Reading a minibinder interface on a staphylococcal phosphoesterase

The surface covered by this binder had two parts: a helical stretch offering leucines, methionines and histidines, and a patch of strands bearing arginines beside a glycine-rich loop. The target was a DHH family phosphoesterase from Staphylococcus aureus, and the binder was an 81-residue miniprotein with two helices joined by a loop. Structures and changes in binding were all computed, not measured in the lab.

Target sequence: QFLFNNTSEQTMEIARKLIGHDIEHNALLNKMMEKEPKMLPFQGYVLQHFELMDDGFCQGKITEDVLEQFGIQPNEASQFVNTIADIKGLKIWVFAVDEGSEIRCRLRSKGQLMINDIAQDFGGGGQPNAAGVSVNSWDEFEQLAKALRTKLN

Starting binder sequence: SILETLIRHIILVIKAAKEASENFSEYIAALKNGGGSSKSVKNALAEYESSKEKLIKAIHLLISFLISIDKVIDDDDDDDH

Folding the sequences together gives this model.
Amino acid sequence: QFLFNNTSEQTMEIARKLIGHDIEHNALLNKMMEKEPKMLPFQGYVLQHFELMDDGFCQGKITEDVLEQFGIQPNEASQFVNTIADIKGLKIWVFAVDEGSEIRCRLRSKGQLMINDIAQDFGGGGQPNAAGVSVNSWDEFEQLAKALRTKLN
Amino acid sequence: SILETLIRHIILVIKAAKEASENFSEYIAALKNGGGSSKSVKNALAEYESSKEKLIKAIHLLISFLISIDKVIDDDDDDDH
Repeated sequence: QFLFNNTSEQTMEIARKLIGHDIEHNALLNKMMEKEPKMLPFQGYVLQHFELMDDGFCQGKITEDVLEQFGIQPNEASQFVNTIADIKGLKIWVFAVDEGSEIRCRLRSKGQLMINDIAQDFGGGGQPNAAGVSVNSWDEFEQLAKALRTKLN
Repeated sequence: SILETLIRHIILVIKAAKEASENFSEYIAALKNGGGSSKSVKNALAEYESSKEKLIKAIHLLISFLISIDKVIDDDDDDDH
């Protein structure tokens, strides 16, 4: 049961104002983080169709047809690179998106396992654990994947 | 709560900063290699600029949040000793 004096009323007034600002700023954060409804089915596709190998390599390959099926623009697909990142035992993963003129590959790895040298060999680059490569065909992608998997032998 | 909202802002800034850093490194690699296509360099630049804008927005939102908290405390507790 609240019995208020002036100090208690001042404390509750400050609390009320802080709660109001908290609510307002959480709404701003929520709005900034909103996603179009189409993003969720596409993320579901990525979660269902990744290819995990027994050596700790995983790949997600998104064809131009899949982008069209879900109404996803190529630049919208990049936000999903880490969808498969938390798989137990995963060491290297690649998210590859066919953008029409090229296939944009986003490479990631964990720990001391560096993959940016492989990216550089294929004309790309980046950071030791986060790099990019553009390839011209799914055949070239398979060469990239094979090269990355040599790090796991 | 105010603390939880602060943590959300900080996480957003950290994530945006990491993304911008990764994109910048890919852009620099594309420039340095010279062997990437002009389109590849343009695409890497566009991604970096987009992630930089996200980072700037996240930072501004955090600063706005901190300023609004400071205003609430000053308005109610300002006795100007």

In the starting model, the early turns of the binder's first helix and the late turns of its second lay against the target's helical stretch, from I14 to M33. Binder E22, E26 and E47 formed salt bridges in the patch made by target R104, R106 and R108. Substitutions below always belong to the binder. Each candidate was built from and compared with the reference, the best design up to that point, which at first was the starting binder.

The first candidate combined S1T and E26N, which were predicted to be strongly detrimental to binding. S1, at the binder's tip, had hydrogen-bonded to target D22 through its backbone. E26, in the first helix, had formed a salt bridge with target R104 and rested on A131 and G132. The candidate could not be placed reliably on the target. Threonine can offer the same backbone bond, so the lost charge was the likelier cause.

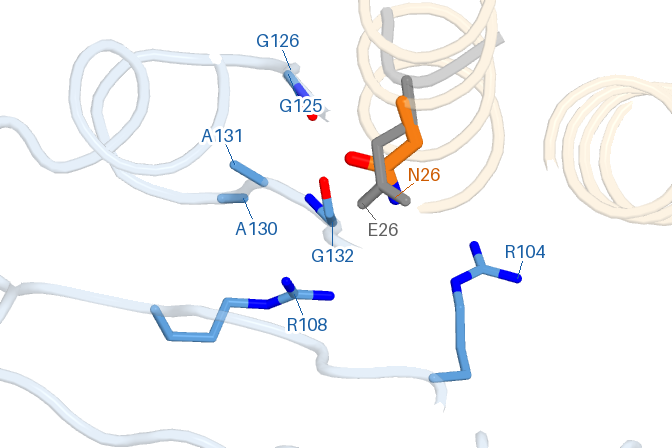
E26N overlaid on the reference pose near target R104, A131 and G132, with the old side chain gray, the new one orange and target residues blue. Each close-up shows one of several predicted models, with close polar atoms joined by dashes; a bond that most other predictions lack is treated as absent in the text.

The likely effect of I2V, S64I and V72I was that binding became neither stronger nor weaker. In the first helix, V2 kept the contacts with target L18 and D22. In the second, position 64 still only grazed target H25, while the larger I72 added H21 to its contacts with target K17 and L18. Binder S68 lost H21 and binder L61 lost target L29, so gains and losses may have cancelled. The reference stayed.

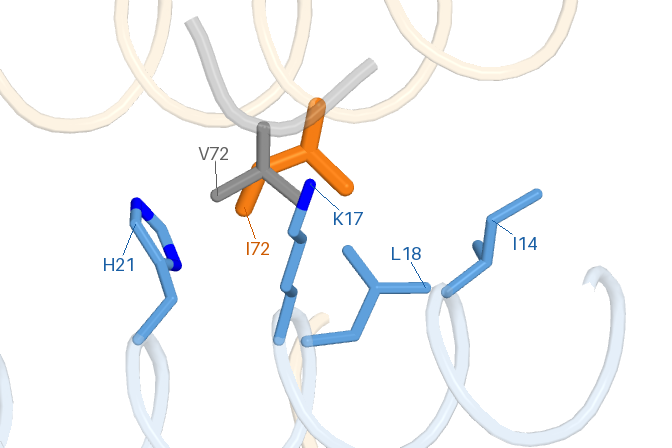
V72I beside target I14, K17, L18 and H21.

The binder was next changed by R8Q, H9D and E26L, all in the first helix, and severe impairment was predicted. R8 had hydrogen-bonded to target N26 and N30, H9 had rested against target H25 and L29, and E26 had paired with target R104. No dependable binding arrangement emerged. Leucine cannot form a salt bridge, but either of the other changes could also have mattered.

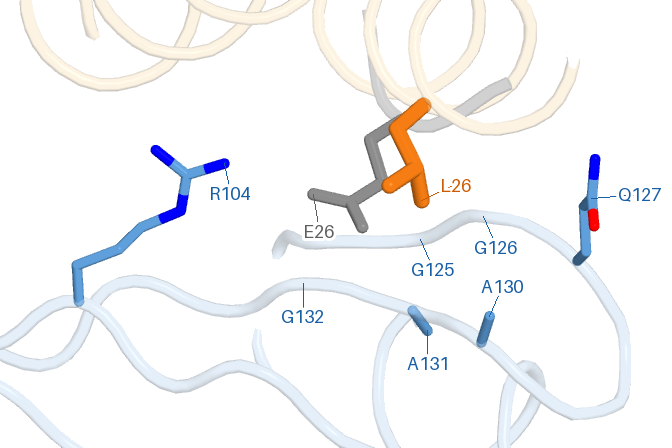
E26L overlaid on the reference pose near target R104, A131 and G132.

Against the reference, the candidate with S25G and S40D lost on predicted affinity. S25, in the first helix, had lain against target G126 and hydrogen-bonded to Q127, while S40, in the second, only brushed target S134. The new placement was uncertain. Glycine removes the hydroxyl and tends to loosen a helix, which may have contributed.

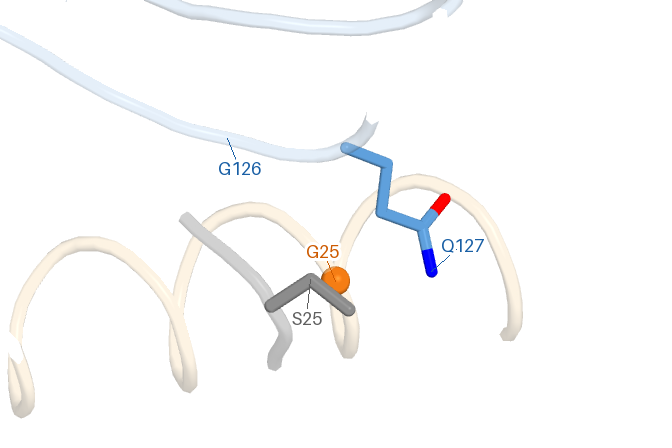
S25G beside target G126 and Q127.

With A29V and L61K, the candidate was modelled as a much worse binder than the reference, and its position on the target was unresolved. A29, in the first helix, had sat against target G125, where a branched side chain may not have fitted. L61, in the second, had met target L28 and L29, hydrophobic neighbours poorly suited to a charged lysine.

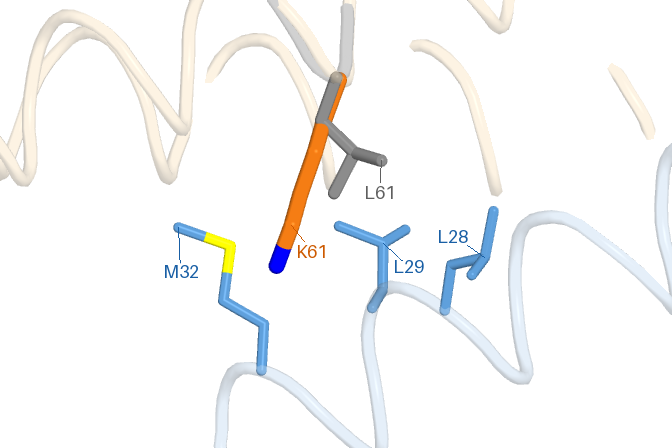
L61K overlaid on the reference pose near target L28, L29 and M32.

As far as predicted binding went, E22K, E26Y and K39R were highly detrimental. Binder E22 and E26 had formed salt bridges from the first helix to target R108 and R104, respectively, while K39 in the second helix hardly reached target S101. No convincing complex was found. Removing both acids and facing the arginines with a lysine plausibly turned attraction into repulsion.

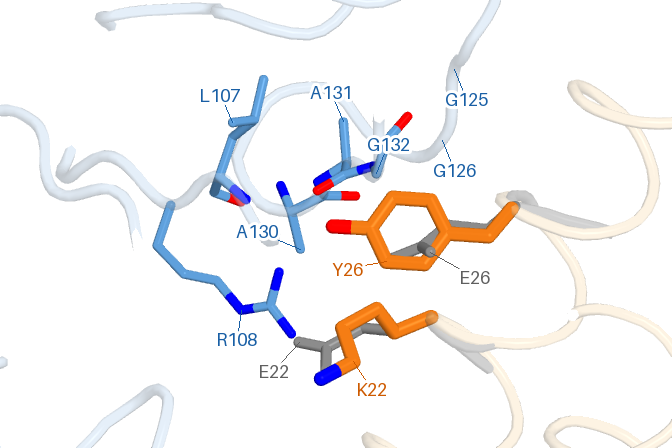
E26Y and E22K overlaid on the reference pose near target R108, A130, A131 and G132.

The expected effect of E22D, S68R and V72F was far weaker binding, with no trustworthy placement. Aspartate kept the charge of E22 but may have been too short to reach target R108. In the second helix, S68 had touched target H21, and V72 had touched target K17 and L18. Arginine and phenylalanine added bulk there, along with positive charge near a lysine. Any of these changes could have been responsible.

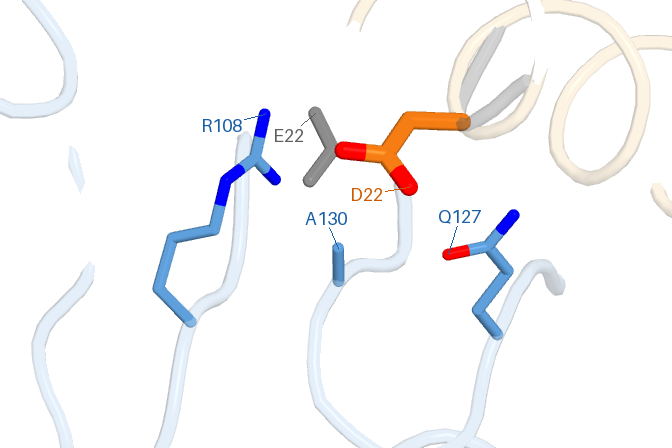
E22D overlaid on the reference pose near target R108, Q127 and A130.

Next came A58D and L61H in the second helix, and what followed was a large predicted impairment. A58 had been at the fringe of target M32, and L61 had lain against target L28 and L29. The model found no settled fit. Both substitutions put polar groups beside a greasy surface, where shedding their water would probably have been costly.

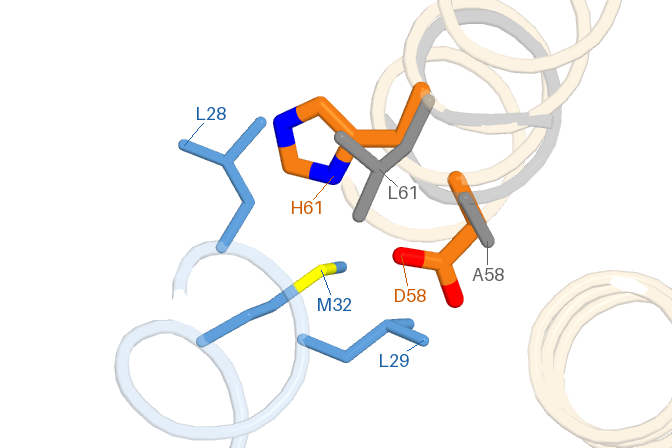
L61H and A58D overlaid on the reference pose near target L28, L29 and M32.

The candidate carrying E26N, N43Y and S68L lost heavily to the reference on predicted affinity, and its placement was unreliable. In the second helix, N43 had skirted target E99, E102 and R104, and S68 had met target H21; both became larger and more hydrophobic. E26N again removed the acid facing target R104. Its recurrence with different partners strengthened the case that position 26 needed a negative charge.

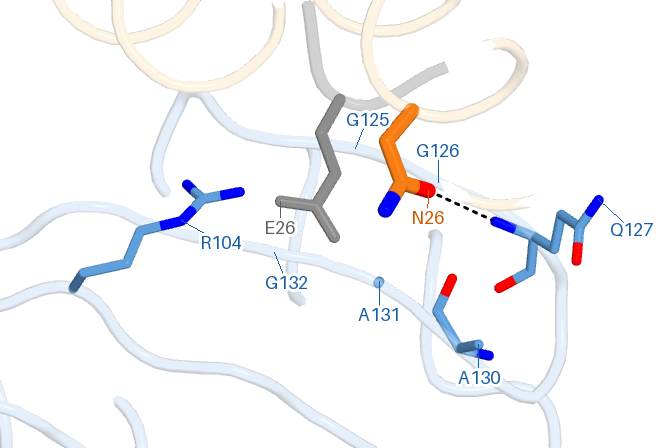
E26N beside target R104, A130, A131 and G132.

With A30L and V72I, the candidate was predicted to be a far better binder than the reference. A30, late in the first helix, had made no consistent contact, whereas leucine reached target R104, whose long side chain offers a partly hydrophobic surface. I72 again extended to target H21. Binder H9 also gained a hydrogen bond to target H25, and binder K39 one to the backbone of target E99. Since V72I had appeared in a neutral candidate, A30L was the likelier driver, though it was never tried alone. Both were carried forward in the new reference.

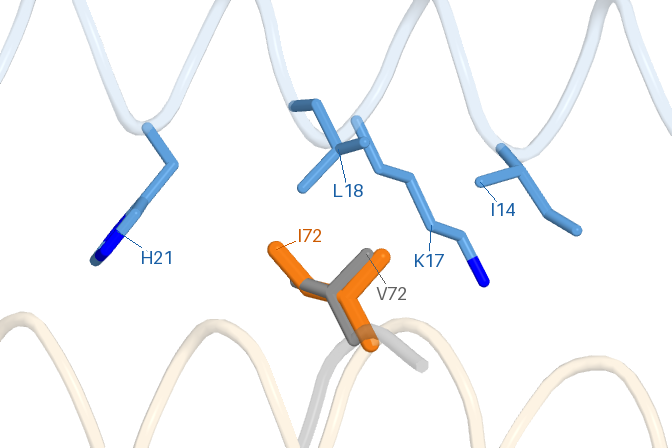
V72I beside target I14, K17, L18 and H21.

For binding to the target, S1Y and I72E were predicted to be detrimental. Y1 lost the backbone hydrogen bond to target D22. E72 still touched target K17, L18 and H21 and even hydrogen-bonded to H21, but binder H9 lost its hold on target H25, and binder F65 lost a backbone bond to H21. The new polar contact apparently did not repay those losses or the cost of a charge beside target L18.

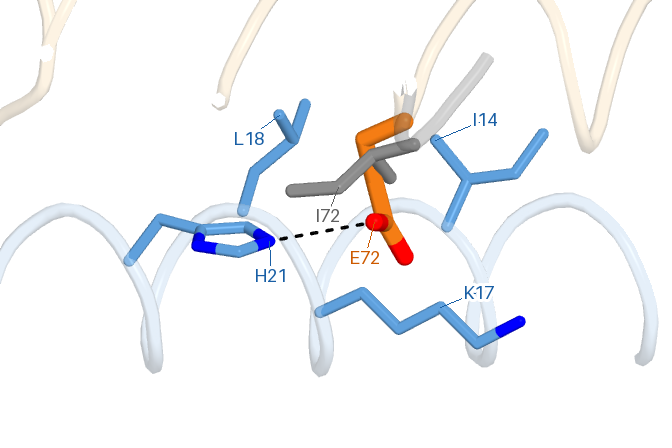
I72E beside target I14, K17, L18 and H21.

The likely effect of L30S and L61F was that binding became much weaker. Serine gave up the contact that L30 had made with target R104. Binder L61 only skimmed the target in this reference, and phenylalanine pressed more fully against target H25, L28, L29 and M32, although binder H9 lost its packing against H25. More contact at position 61 did not rescue the candidate, perhaps because the loss at position 30 outweighed it.

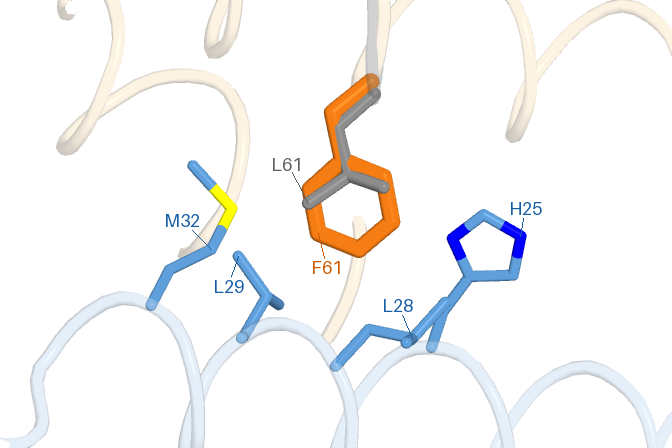
L61F beside target H25, L28, L29 and M32.

The binder was then changed by L30V, S40T and D80W, and a severe impairment was computed, with no secure placement. In the reference, L30 lay against target R104, S40 hydrogen-bonded to target S134, and D80, in the binder's tail, hydrogen-bonded to target Q10. Valine shortened the reach, threonine added a branch and tryptophan replaced a small acid with a large ring. Their effects could not be separated.

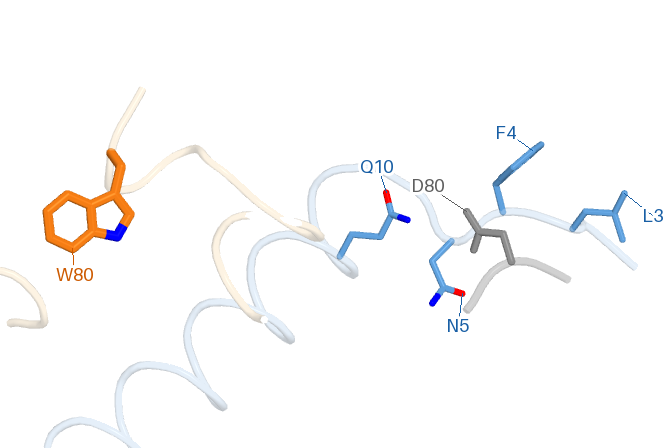
D80W overlaid on the reference pose near target L3, F4, N5 and Q10.

Against the reference, the candidate with L30I and D80V lost on predicted affinity. Isoleucine made no lasting contact where leucine had met target R104, and V80 could not keep the hydrogen bond to target Q10. Isoleucine is as large and hydrophobic as leucine but branches nearer the backbone, which suggested that shape mattered at position 30, although the tail change may have contributed.

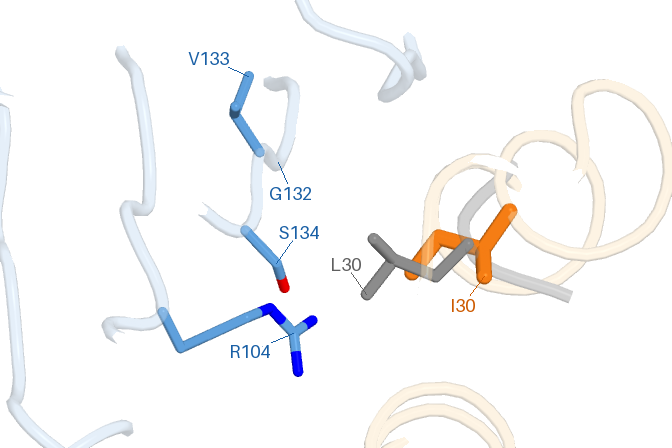
L30I beside target R104, G132, V133 and S134.

With R8A, N43D and I69S, the candidate was expected to be a far worse binder than the reference. A8 lost the hydrogen bonds to target N26 and N30 and scarcely reached L29. D43 replaced a hydrogen bond to target E99 with an encounter between like charges. In the second helix, S69 hydrogen-bonded to target H21 but gave up the packing of isoleucine against L18 and H21. The bonds gained earlier by binder H9 and K39 also vanished. Each substitution had a plausible cost.

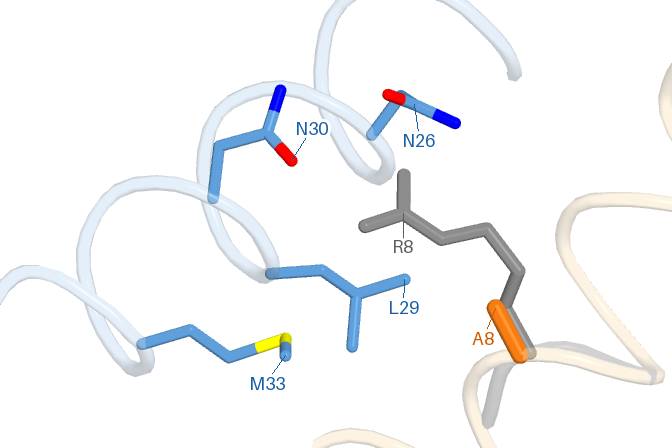
R8A beside target N26, L29, N30 and M33.

In terms of predicted binding, T5H, N33T and S68N were detrimental. H5, in the first helix, kept the hydrogen bonds to target D22 and N26. T33, in the connecting loop, added one to the backbone of target G123, and N68 still touched target H21. Binder S64 gained a hydrogen bond to target H25 while binder H9 lost its packing there. These contacts did not explain the decline.

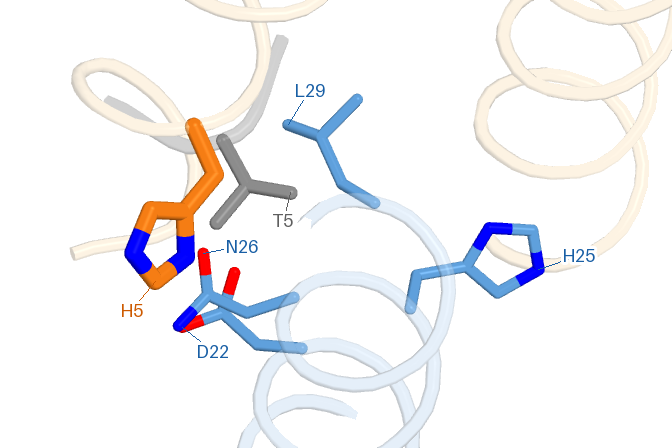
T5H beside target D22, H25, N26 and L29.

The likely effect of E26D, A29G and S68E was that binding became stronger. In the reference, E26 bridged to target R104 and R108; the shorter D26 kept only R108 and left target A131 and G132. G29 traded packing against target G125 for light contact along the glycine-rich loop, and E68 stayed against target H21. Binder E22 gained a hydrogen bond to target N82 and packing against R108, though some contacts with target G126, Q127 and E99 were lost. Smaller side chains may have let the first helix settle differently while retaining its charge. No single substitution could be credited, and all three passed into the new reference.

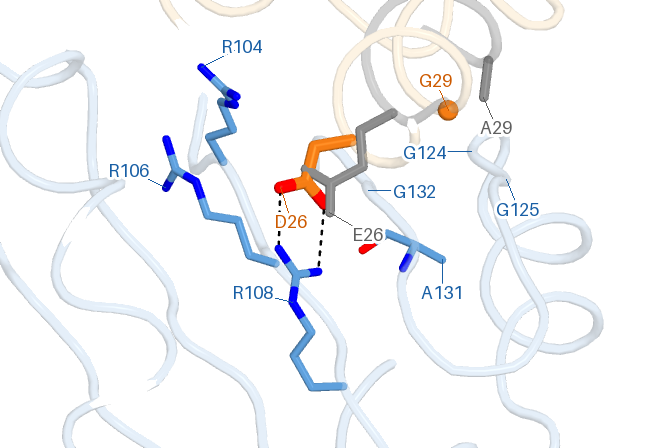
E26D and A29G beside target R104, R106, R108, G124 and G125.

The binder was changed by G36A and E47D, with no net effect predicted. Position 36, in the connecting loop, remained at the margin of the interface. D47, in the second helix, kept the salt bridges to target R104 and R106 but lost the contacts of glutamate with target N75 and S78. Charge seemed to matter more than length here, although a new hydrogen bond from binder S40 to target S134 may have compensated. Neither substitution was kept.

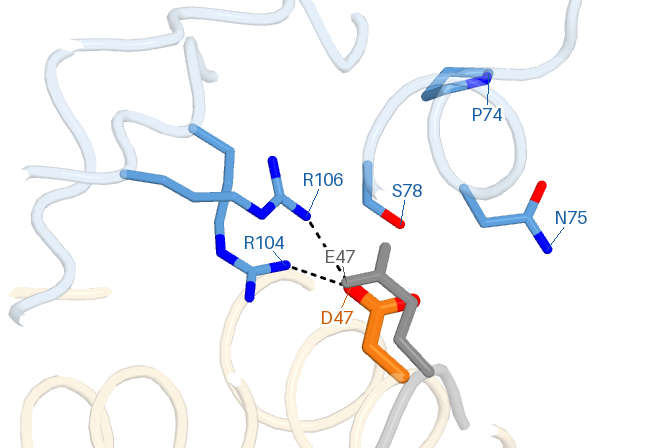
E47D beside target P74, N75, S78, R104 and R106.

Against the reference, the candidate with G36A and K57E tied on predicted affinity. A36 only brushed target E102 and S134, as glycine had. In the second helix, E57 rested against target M32 just as lysine had, suggesting that this contact used the carbon stem of the side chain more than its charge. The reference was retained.

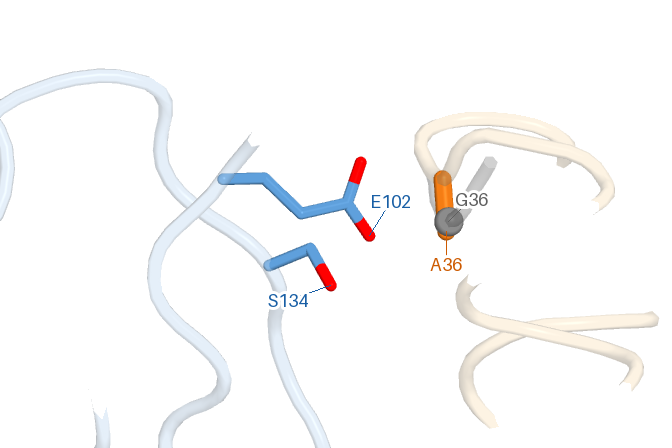
G36A beside target E102 and S134.

The best design overall carried A30L and V72I together with E26D, A29G and S68E. It was predicted to bind far better than the starting binder, and its interface was modelled with confidence.

Final binder sequence: SILETLIRHIILVIKAAKEASENFSDYIGLLKNGGGSSKSVKNALAEYESSKEKLIKAIHLLISFLIEIDKIIDDDDDDDH

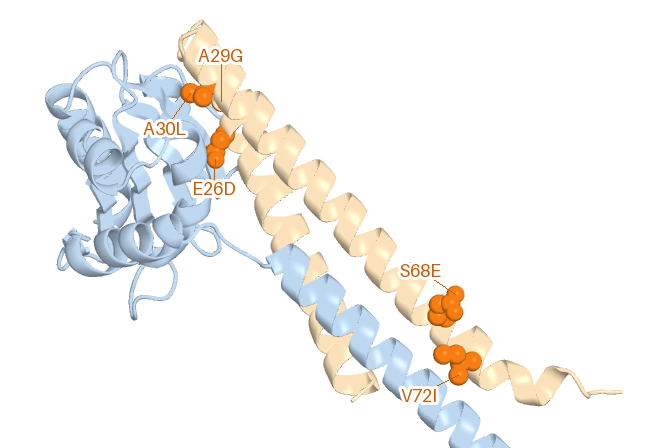
The final complex, with the target pale blue, the binder pale orange and side chains that differ from the start shown as orange spheres.

Across the target's arginine patch, the predictions favored acids on the binder: glutamate at position 22 and aspartate or glutamate at 26, facing target R108, and either acid at 47, facing target R104 and R106. They favored a small residue at binder position 29 beside the glycine-rich loop, and leucine at 30, which in the final model lay against target R104, V133 and S134.

Along the target's helical stretch, the favored design used binder T5, R8 and H9 for hydrogen bonds to target D22, H25, N26 and N30. Hydrophobic binder residues I2, L12, L61, F65, I69 and I72 covered the surface from target I14 to M33, with binder E68 beside target H21.

The predictions disfavored candidates that removed the negative charge at binder position 22 or 26, replaced L30 with serine, valine or isoleucine, gave up R8, put polar residues at 61, 69 or 72, or placed an acid at 43 beside target E99. Because substitutions always came in groups, these preferences were inferences, best supported at positions 26 and 30, where several candidates agreed.